Biochemist: The target is a DsrE/DsrF-like family protein from Acetobacter.

Target sequence: MSISTGSRTPPASFPAHPAQPPVGASGLSVAIPQGDADGCELAIMIVEARYERLHAAFMLAVTACALGQRVVLFGMGAGVAAFCKNWDGLEQPERDAARQEAGVAGLEDLRTALLDFEEPTLMVCDSGLKAVRLTEEALVAGVSCVGLPTFLDHAQTARLAVF

Starting binder sequence: DDEEYEFRKIFRKVEEKLREVFDRLIEKLLERIRDNGGDIDDEEIEERIEEVRQRMEKKIDVIMQIFGGVFDDDELDEFRRFFRRFLFL

Computed backbone of the complex, before any changes:
């Protein structure tokens, strides 16, 4: 399906800007556990360190965040590479240049954009780090070292994608 | 039609999220200024705001590159023009 039909110019050149009119007097907030209402909508498990898998996982994550969805990412096994500062363990890293030449965002740009949201929950499997002899110092900032039970708790009602 | 409606819906969601991110980055900047005693001259404040703008521009570029496979050039140009105006205010 081609979406590039240029005849679909939006009729308004301005976006709707008044978000909801948040009233300054919202003193009726009940102690509703907002964690349940704000629970993760998309859970992304990353198992492989192959370039195409990581690129697809980050593309999905950035898109979901840009659309306002709450995302949790969990790197396990070789997939801990997704959150290593130096991309330790990444396979086929040379493919990134071809993507950038085609006008597609590269891995580093995708991950930086994801991290700058500061809303996604980022996790790696503690045993996965030990298996590759890395410590938390090898990880980008904001990543928690946890186990599967913690990930599943965050992903309880989420759609699950595995890469 | 339905495709125009979906574009506007997606555009509005992305706009709302990027505004939230920008507001948060500015809020963090203001907190750092207050923590340093609030004795920073105007030139340094403008420099730090420009750094926030550059971070937002990079994020917008990444998102536009992702959306280049989904939206046509006119839709992408409209989106890009909106955020450039927002960032340079």
């Amino acid at each position: 399906m081609s979406i590039s039909t240029g005849s679909r110019t939006p009729p308004a050149s301005f976006p709707a800007h008044p978000a909801q009119p948040p009233v300054g007097a919202s003193g009726l907030s009940v102690a509703i556990p907002q964690g349940d209402a704000d629970g993760c909508e998309l859970a992304i498990m990353i198992v492989e360190a192959r370039y195409e898998r990581l690129h697809a996982a980050f593309m999905l994550a950035v898109t979901a965040c840009a659309l306002g969805q709450r995302v949790v990412l969990f790197g396990m096994g070789a997939g801990v590479a997704a959150f290593c500062k130096n991309w330790d363990g990444l396979e086929q890293p040379e493919r990134d240049a071809a993507r950038q030449e085609a006008g597609v965002a590269g891995l580093e740009d995708l991950r930086t954009a994801l991290l700058d949201f500061e809303e996604p929950t980022l996790m790696v499997c503690d045993s996965g780090l030990k298996a590759v002899r890395l410590t938390e110092e090898a990880l980008v900032a904001g990543v928690s070292c946890v186990g599967l039970p913690t990930f599943l708790d965050h992903a309880q009602t989420a759609r699950l994608a595995v890469f | 039609d339905d495709e125009e409606y979906e574009f506007r819906k997606i555009f509005r969601k992305v706009e709302e999220k990027l505004r939230e991110v920008f507001d948060r980055l500015i809020e963090k900047l203001l907190e750092r200024i207050r923590d340093n005693g609030g004795d920073i001259d105007d030139e340094e404040i403008e420099e730090r705001i420009e750094e926030v703008r550059q971070r937002m521009e990079k994020k917008i570029d990444v998102i536009m590159q992702i959306f280049g496979g989904v939206f046509d050039d006119d839709e992408l140009d409209e989106f890009r023009r909106f955020f450039r105006r927002f960032l340079f205010l």

Structural biologist: All the structures and outcomes here come from computed predictions of the binding interface, not from measurements.

Biochemist: What happens with I10->M, L25->M and K59->L together in the binder?

Structural biologist: The mutant ranks far better and becomes the current lead. On helix 1, M10 only grazes the target's L67, as isoleucine does, while M25 reaches the target's D116, which leucine does not. On helix 2, L59 gives up lysine's contact with D116 and its hydrogen bond to the target's A113 backbone, but rests against A113 and F117. Leucine plausibly suits that nonpolar patch, though this mutant cannot apportion the credit.

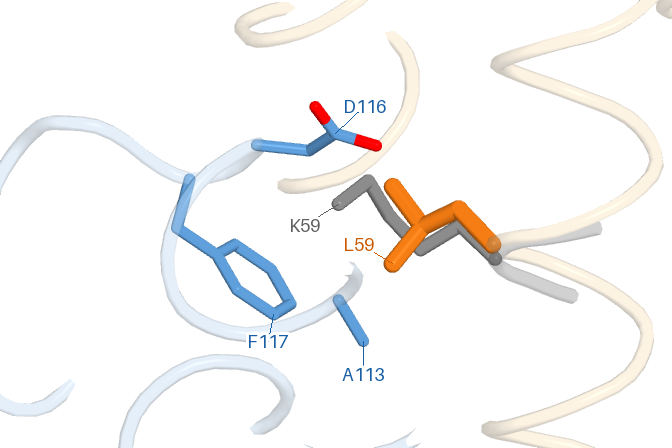
K59->L beside the target's A113, D116 and F117, with the old side chain gray, the new one orange and target residues blue. The close-ups each come from a single predicted structure, whose polar contacts are dashed; a bond that most other predictions lack is treated as absent in the text.

Biochemist: What about L59->S?

Structural biologist: It is predicted to bind worse. Serine still touches the target's A113 and hydrogen-bonds to D116, but no longer reaches F117. The polar contact apparently cannot replace nonpolar cover over that ring.

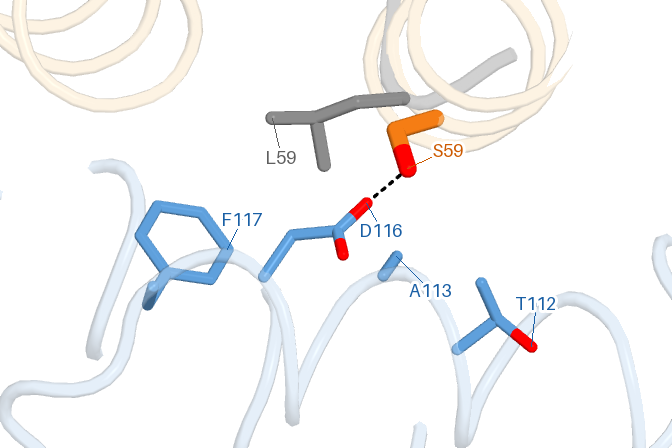
L59->S with the target's T112, A113, D116 and F117.

Biochemist: And V62->F, on the binder's helix 2?

Structural biologist: That is expected to reduce affinity sharply. Phenylalanine meets the same target residues as valine, A105, D109 and A113, but the binder's Q65 loses its packing against A105, and its I66 loses the target's L110. I infer that the ring is too bulky and props its neighbors away.

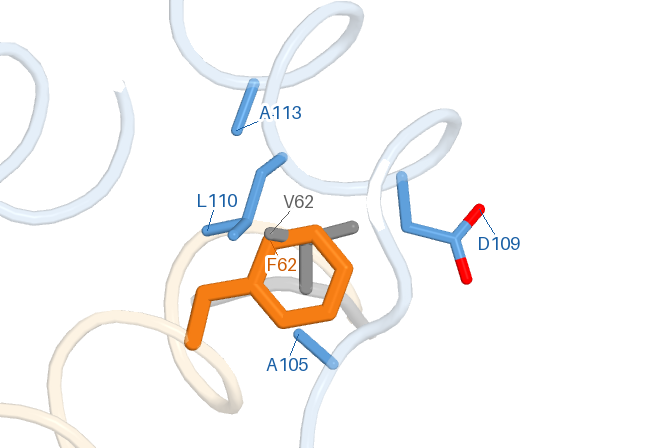
V62->F with the target's A105, D109, L110 and A113.

Biochemist: How does V14->A fare on helix 1?

Structural biologist: It ranks worse. Valine sits against the target's A66, which alanine hardly reaches, and the binder's K17 also slips off the target's F117. Trimming the side chain probably leaves a gap in the nonpolar contact.

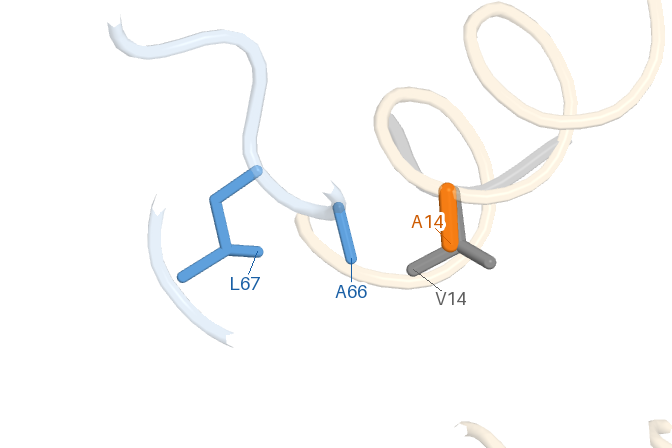
V14->A with the target's A66 and L67.

Biochemist: What does M25->H do?

Structural biologist: It is predicted to destabilize the complex. Methionine lies against the target's D116, whereas histidine hydrogen-bonds to it. An aspartate is already well served by water, so that bond may be worth less than the flexible chain's packing.

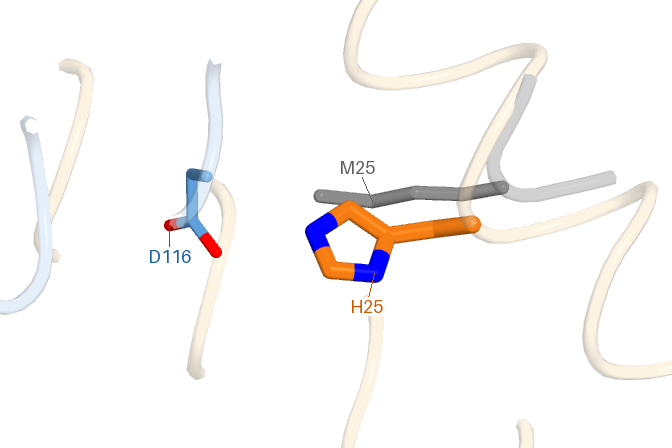
M25->H with the target's D116.

Biochemist: Suppose the lysine goes back in, with L59->K?

Structural biologist: The mutant is predicted to bind worse. Lysine regains its hydrogen bond to the target's A113 backbone and touches D116, but lacks leucine's contact with F117. This isolates leucine as a contributor to the earlier gain, probably because an uncharged side chain is easier to bury here.

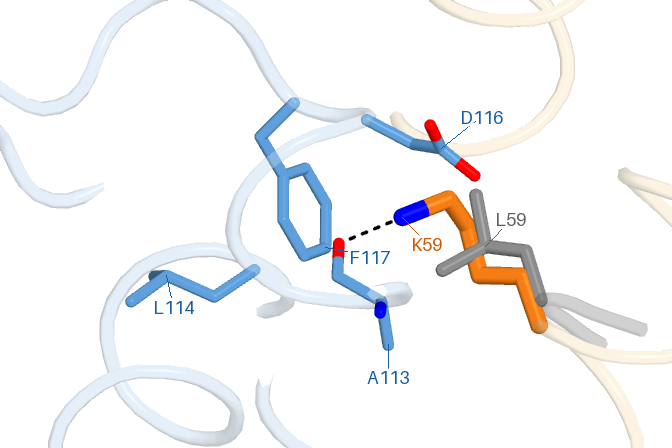
L59->K with the target's A113, L114, D116 and F117.

Biochemist: What about I66->N, on helix 2?

Structural biologist: It is expected to reduce affinity. Isoleucine nestles among the target's M59, V62 and L110. Asparagine trades that for hydrogen bonds to the target's T63 and M59 backbone, which seem poor compensation on such a hydrophobic surface.

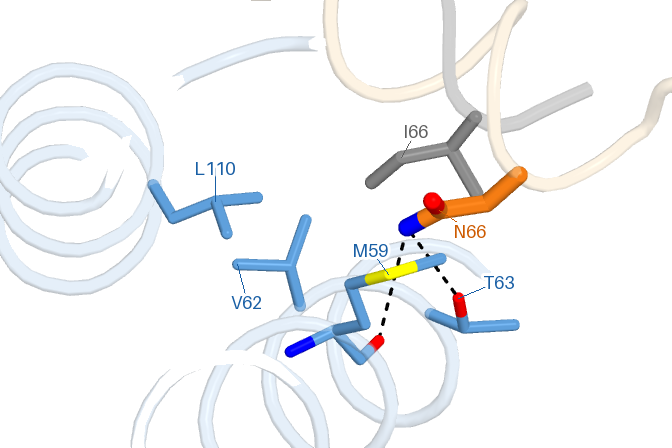
I66->N with the target's M59, V62, T63 and L110.

Biochemist: And L59->V?

Structural biologist: It is predicted to be harmless, ranking about level, so leucine stays. Valine keeps the target's A113 and touches D116 instead of F117. Touching F117 is therefore not essential for this residue. What leucine and valine share, unlike serine and lysine, is being nonpolar.

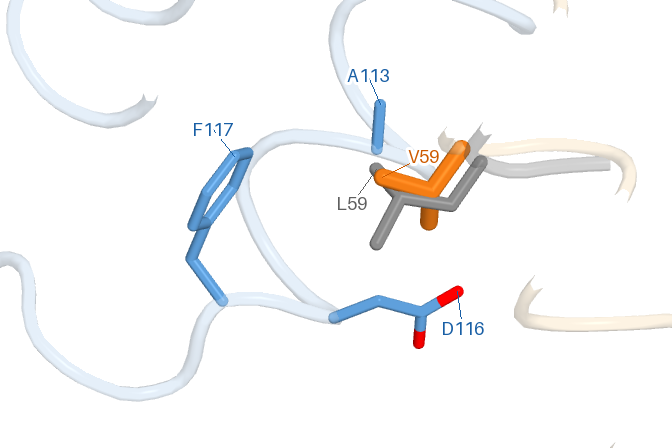
L59->V with the target's A113, D116 and F117.

Biochemist: How do E20->D, K28->A and R55->L do together?

Structural biologist: They rank far worse. On helix 1, D20 avoids glutamate's close approach to the target's like-charged E119, but A28 forfeits the salt bridge to the target's E118. On helix 2, L55 loses the bridge to the target's D116 and only brushes it. Losing charge partners for this acidic stretch is the likely cost, though no single change can be blamed.

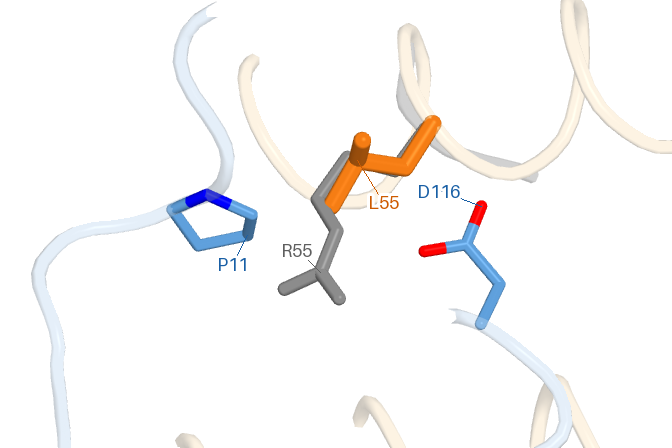
R55->L with the target's P11 and D116, the old binder overlaid on the new pose.

Biochemist: What comes of K13->V, on helix 1?

Structural biologist: It ranks about the same and is not kept. Valine leans on the target's L67 just as lysine does, suggesting that this contact needs some hydrocarbon but not the charge.

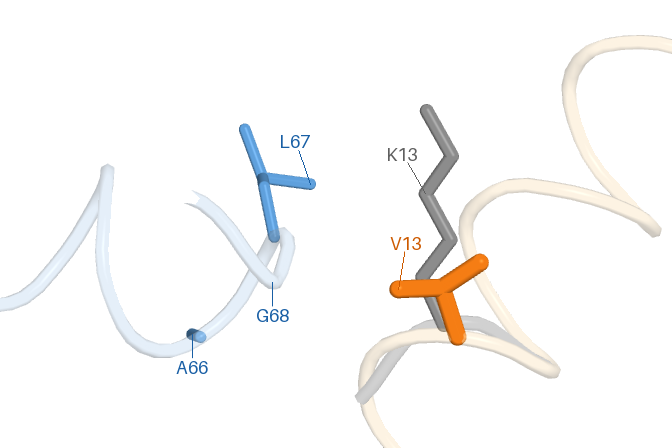
K13->V with the target's A66, L67 and G68.

Biochemist: And K58->N, on helix 2?

Structural biologist: It is expected to enhance affinity, and this mutant becomes the current lead. Lysine merely skims the target's D109, while asparagine settles against it and hydrogen-bonds to its backbone. Nearby, the binder's R55 now also packs against the target's D116. A short amide seems to fit here better than a long, mobile charge.

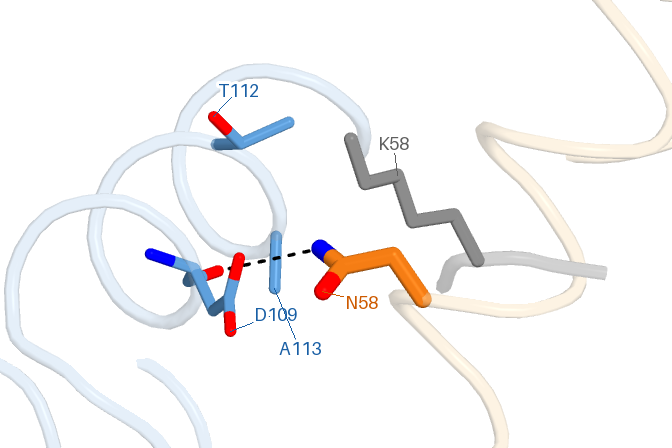
K58->N with the target's D109, T112 and A113.

Biochemist: What about combining M10->K, R55->Y and Q65->A?

Structural biologist: The mutant is predicted to bind far worse. K10 keeps methionine's contact with the target's L67, but Y55 exchanges the D116 salt bridge for contact with the target's T112. On helix 2, A65 loses glutamine's packing against the target's V104 and A105 and its hydrogen bond to the A105 backbone. The binder shifts on the target, perhaps for want of those polar anchors, but their effects cannot be separated.

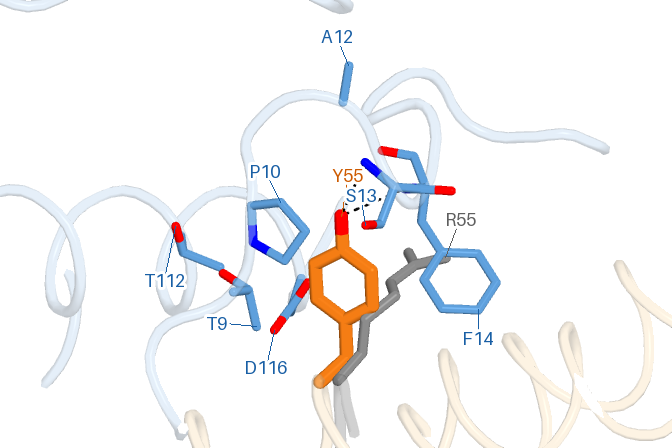
R55->Y with the target's T9, P10, A12, S13, F14, T112 and D116, the old binder overlaid on the new pose.

Biochemist: How does V21->F fare on helix 1?

Structural biologist: It is predicted to be harmful. Valine tucks against the target's F117, whereas phenylalanine lies on D116, and the binder's M25 loses its own contact there. The ring seems too large for valine's place and crowds its neighbor.

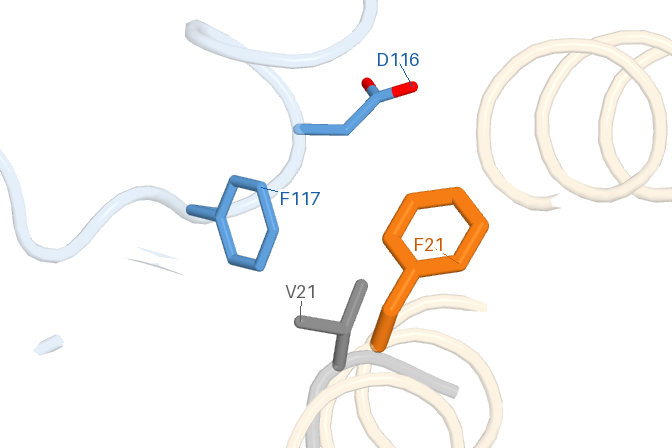
V21->F with the target's D116 and F117.

Biochemist: And K17->Q, on the same helix?

Structural biologist: Predicted affinity is essentially unchanged, so lysine stays. Glutamine keeps the target's A66 and picks up G68, while losing F117 and the salt bridge to E119. That bridge appears dispensable, or else the new contacts offset it.

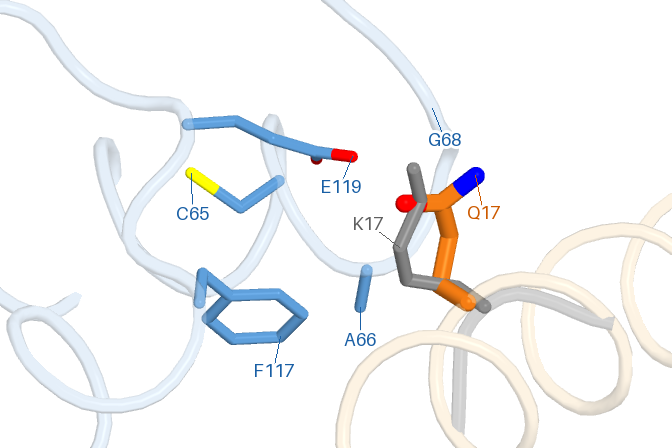
K17->Q with the target's C65, A66, G68, F117 and E119.

Biochemist: What happens with K13->W, I63->Y and I66->T?

Structural biologist: Together they are predicted to destabilize the complex greatly. W13 leaves the target's L67 for P21, P22 and G68. On helix 2, Y63 adds the target's F117 to isoleucine's contact with A66, and T66 abandons the target's M59, V62 and T63 for L67. The binder sits differently, and its Q65 comes off the target's V104 and A105. Added bulk, a lost hydrophobic anchor or both could be responsible.

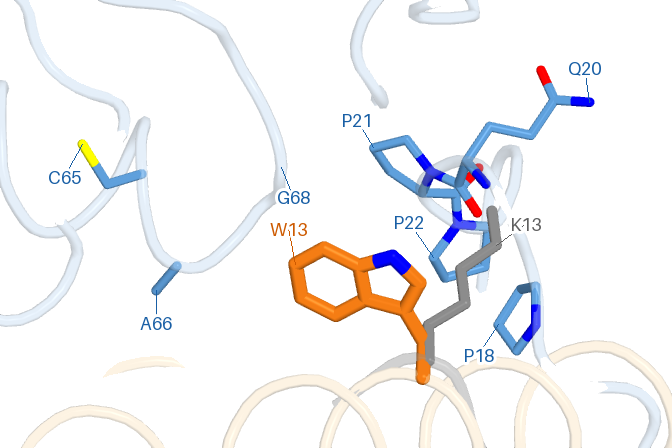
K13->W with the target's P18, Q20, P21, P22, C65, A66 and G68, the old binder overlaid on the new pose.

Biochemist: What does E20->K do?

Structural biologist: It is predicted to be helpful, making this mutant the current lead. Glutamate sits close to the target's E119, negative against negative. Lysine makes no lasting contact, so the gain probably comes from removing repulsion near an acidic loop.

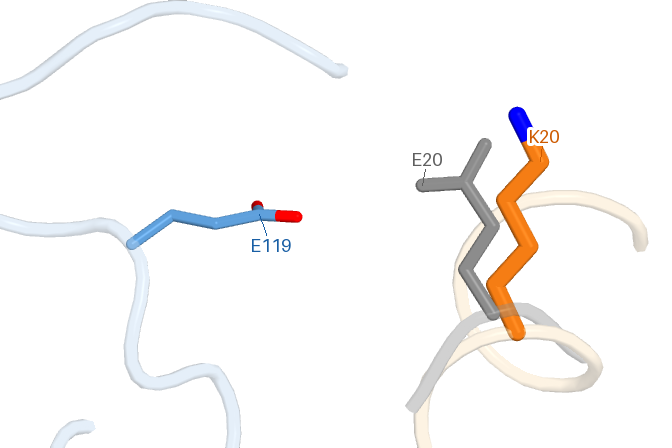
E20->K with the target's E119.

Biochemist: And R55->K?

Structural biologist: It ranks far worse. Lysine still touches the target's D116 but forms no salt bridge. The binder's N58 also lets go of the target's D109, and its V62 loses the target's L110. Positive charge alone seems insufficient, and arginine's longer reach and broad guanidinium group may hold this part of helix 2 in place.

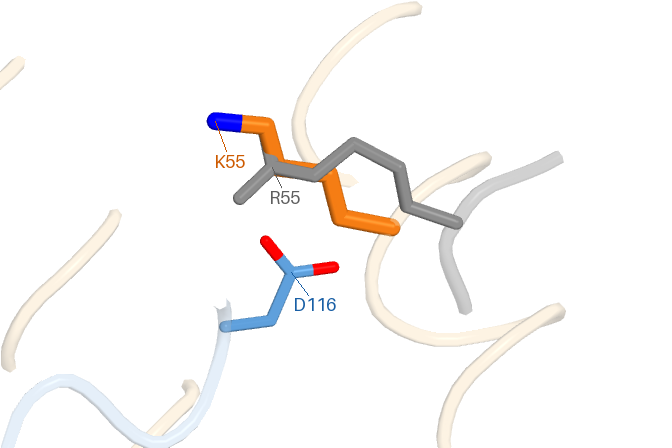
R55->K with the target's D116.

Biochemist: Which design comes out best overall?

Structural biologist: The one carrying I10->M, E20->K, L25->M, K58->N and K59->L. It ranks far better than the start, and its interface is predicted with confidence.

Final binder sequence: DDEEYEFRKMFRKVEEKLRKVFDRMIEKLLERIRDNGGDIDDEEIEERIEEVRQRMENLIDVIMQIFGGVFDDDELDEFRRFFRRFLFL

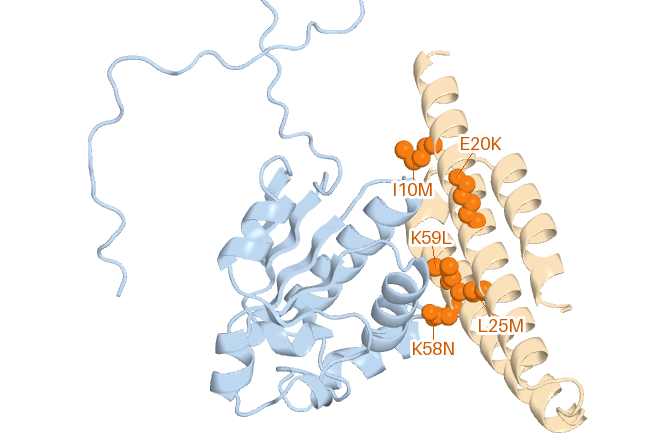
The whole final complex, with the target pale blue, the binder pale orange and side chains that differ from the start as orange spheres.

Biochemist: So what does this target want from a binder?

Structural biologist: The predictions favor a snug nonpolar center. That means the binder's V14 against the target's A66, V21 against F117, leucine or valine at 59 by A113, V62 against L110 and A113, and I66 on the target's M59, V62 and T63. Aromatic bulk at binder positions 21 or 62, alanine at 14, and polar side chains at 59 or 66 all rank worse.

Around that center, they favor arginine at binder position 55 bridging to the target's D116, methionine over histidine at 25, asparagine at 58 for the target's D109 backbone, and lysine over glutamate at 20. The binder's R24 and K28 pair with the target's E118, and its Q65 bonds to the A105 backbone, though none is tested alone. Binder positions 13 and 17 tolerate valine and glutamine, respectively. Above all, the predictions argue against replacing R55, overfilling the center, or giving up close packing just to gain a hydrogen bond.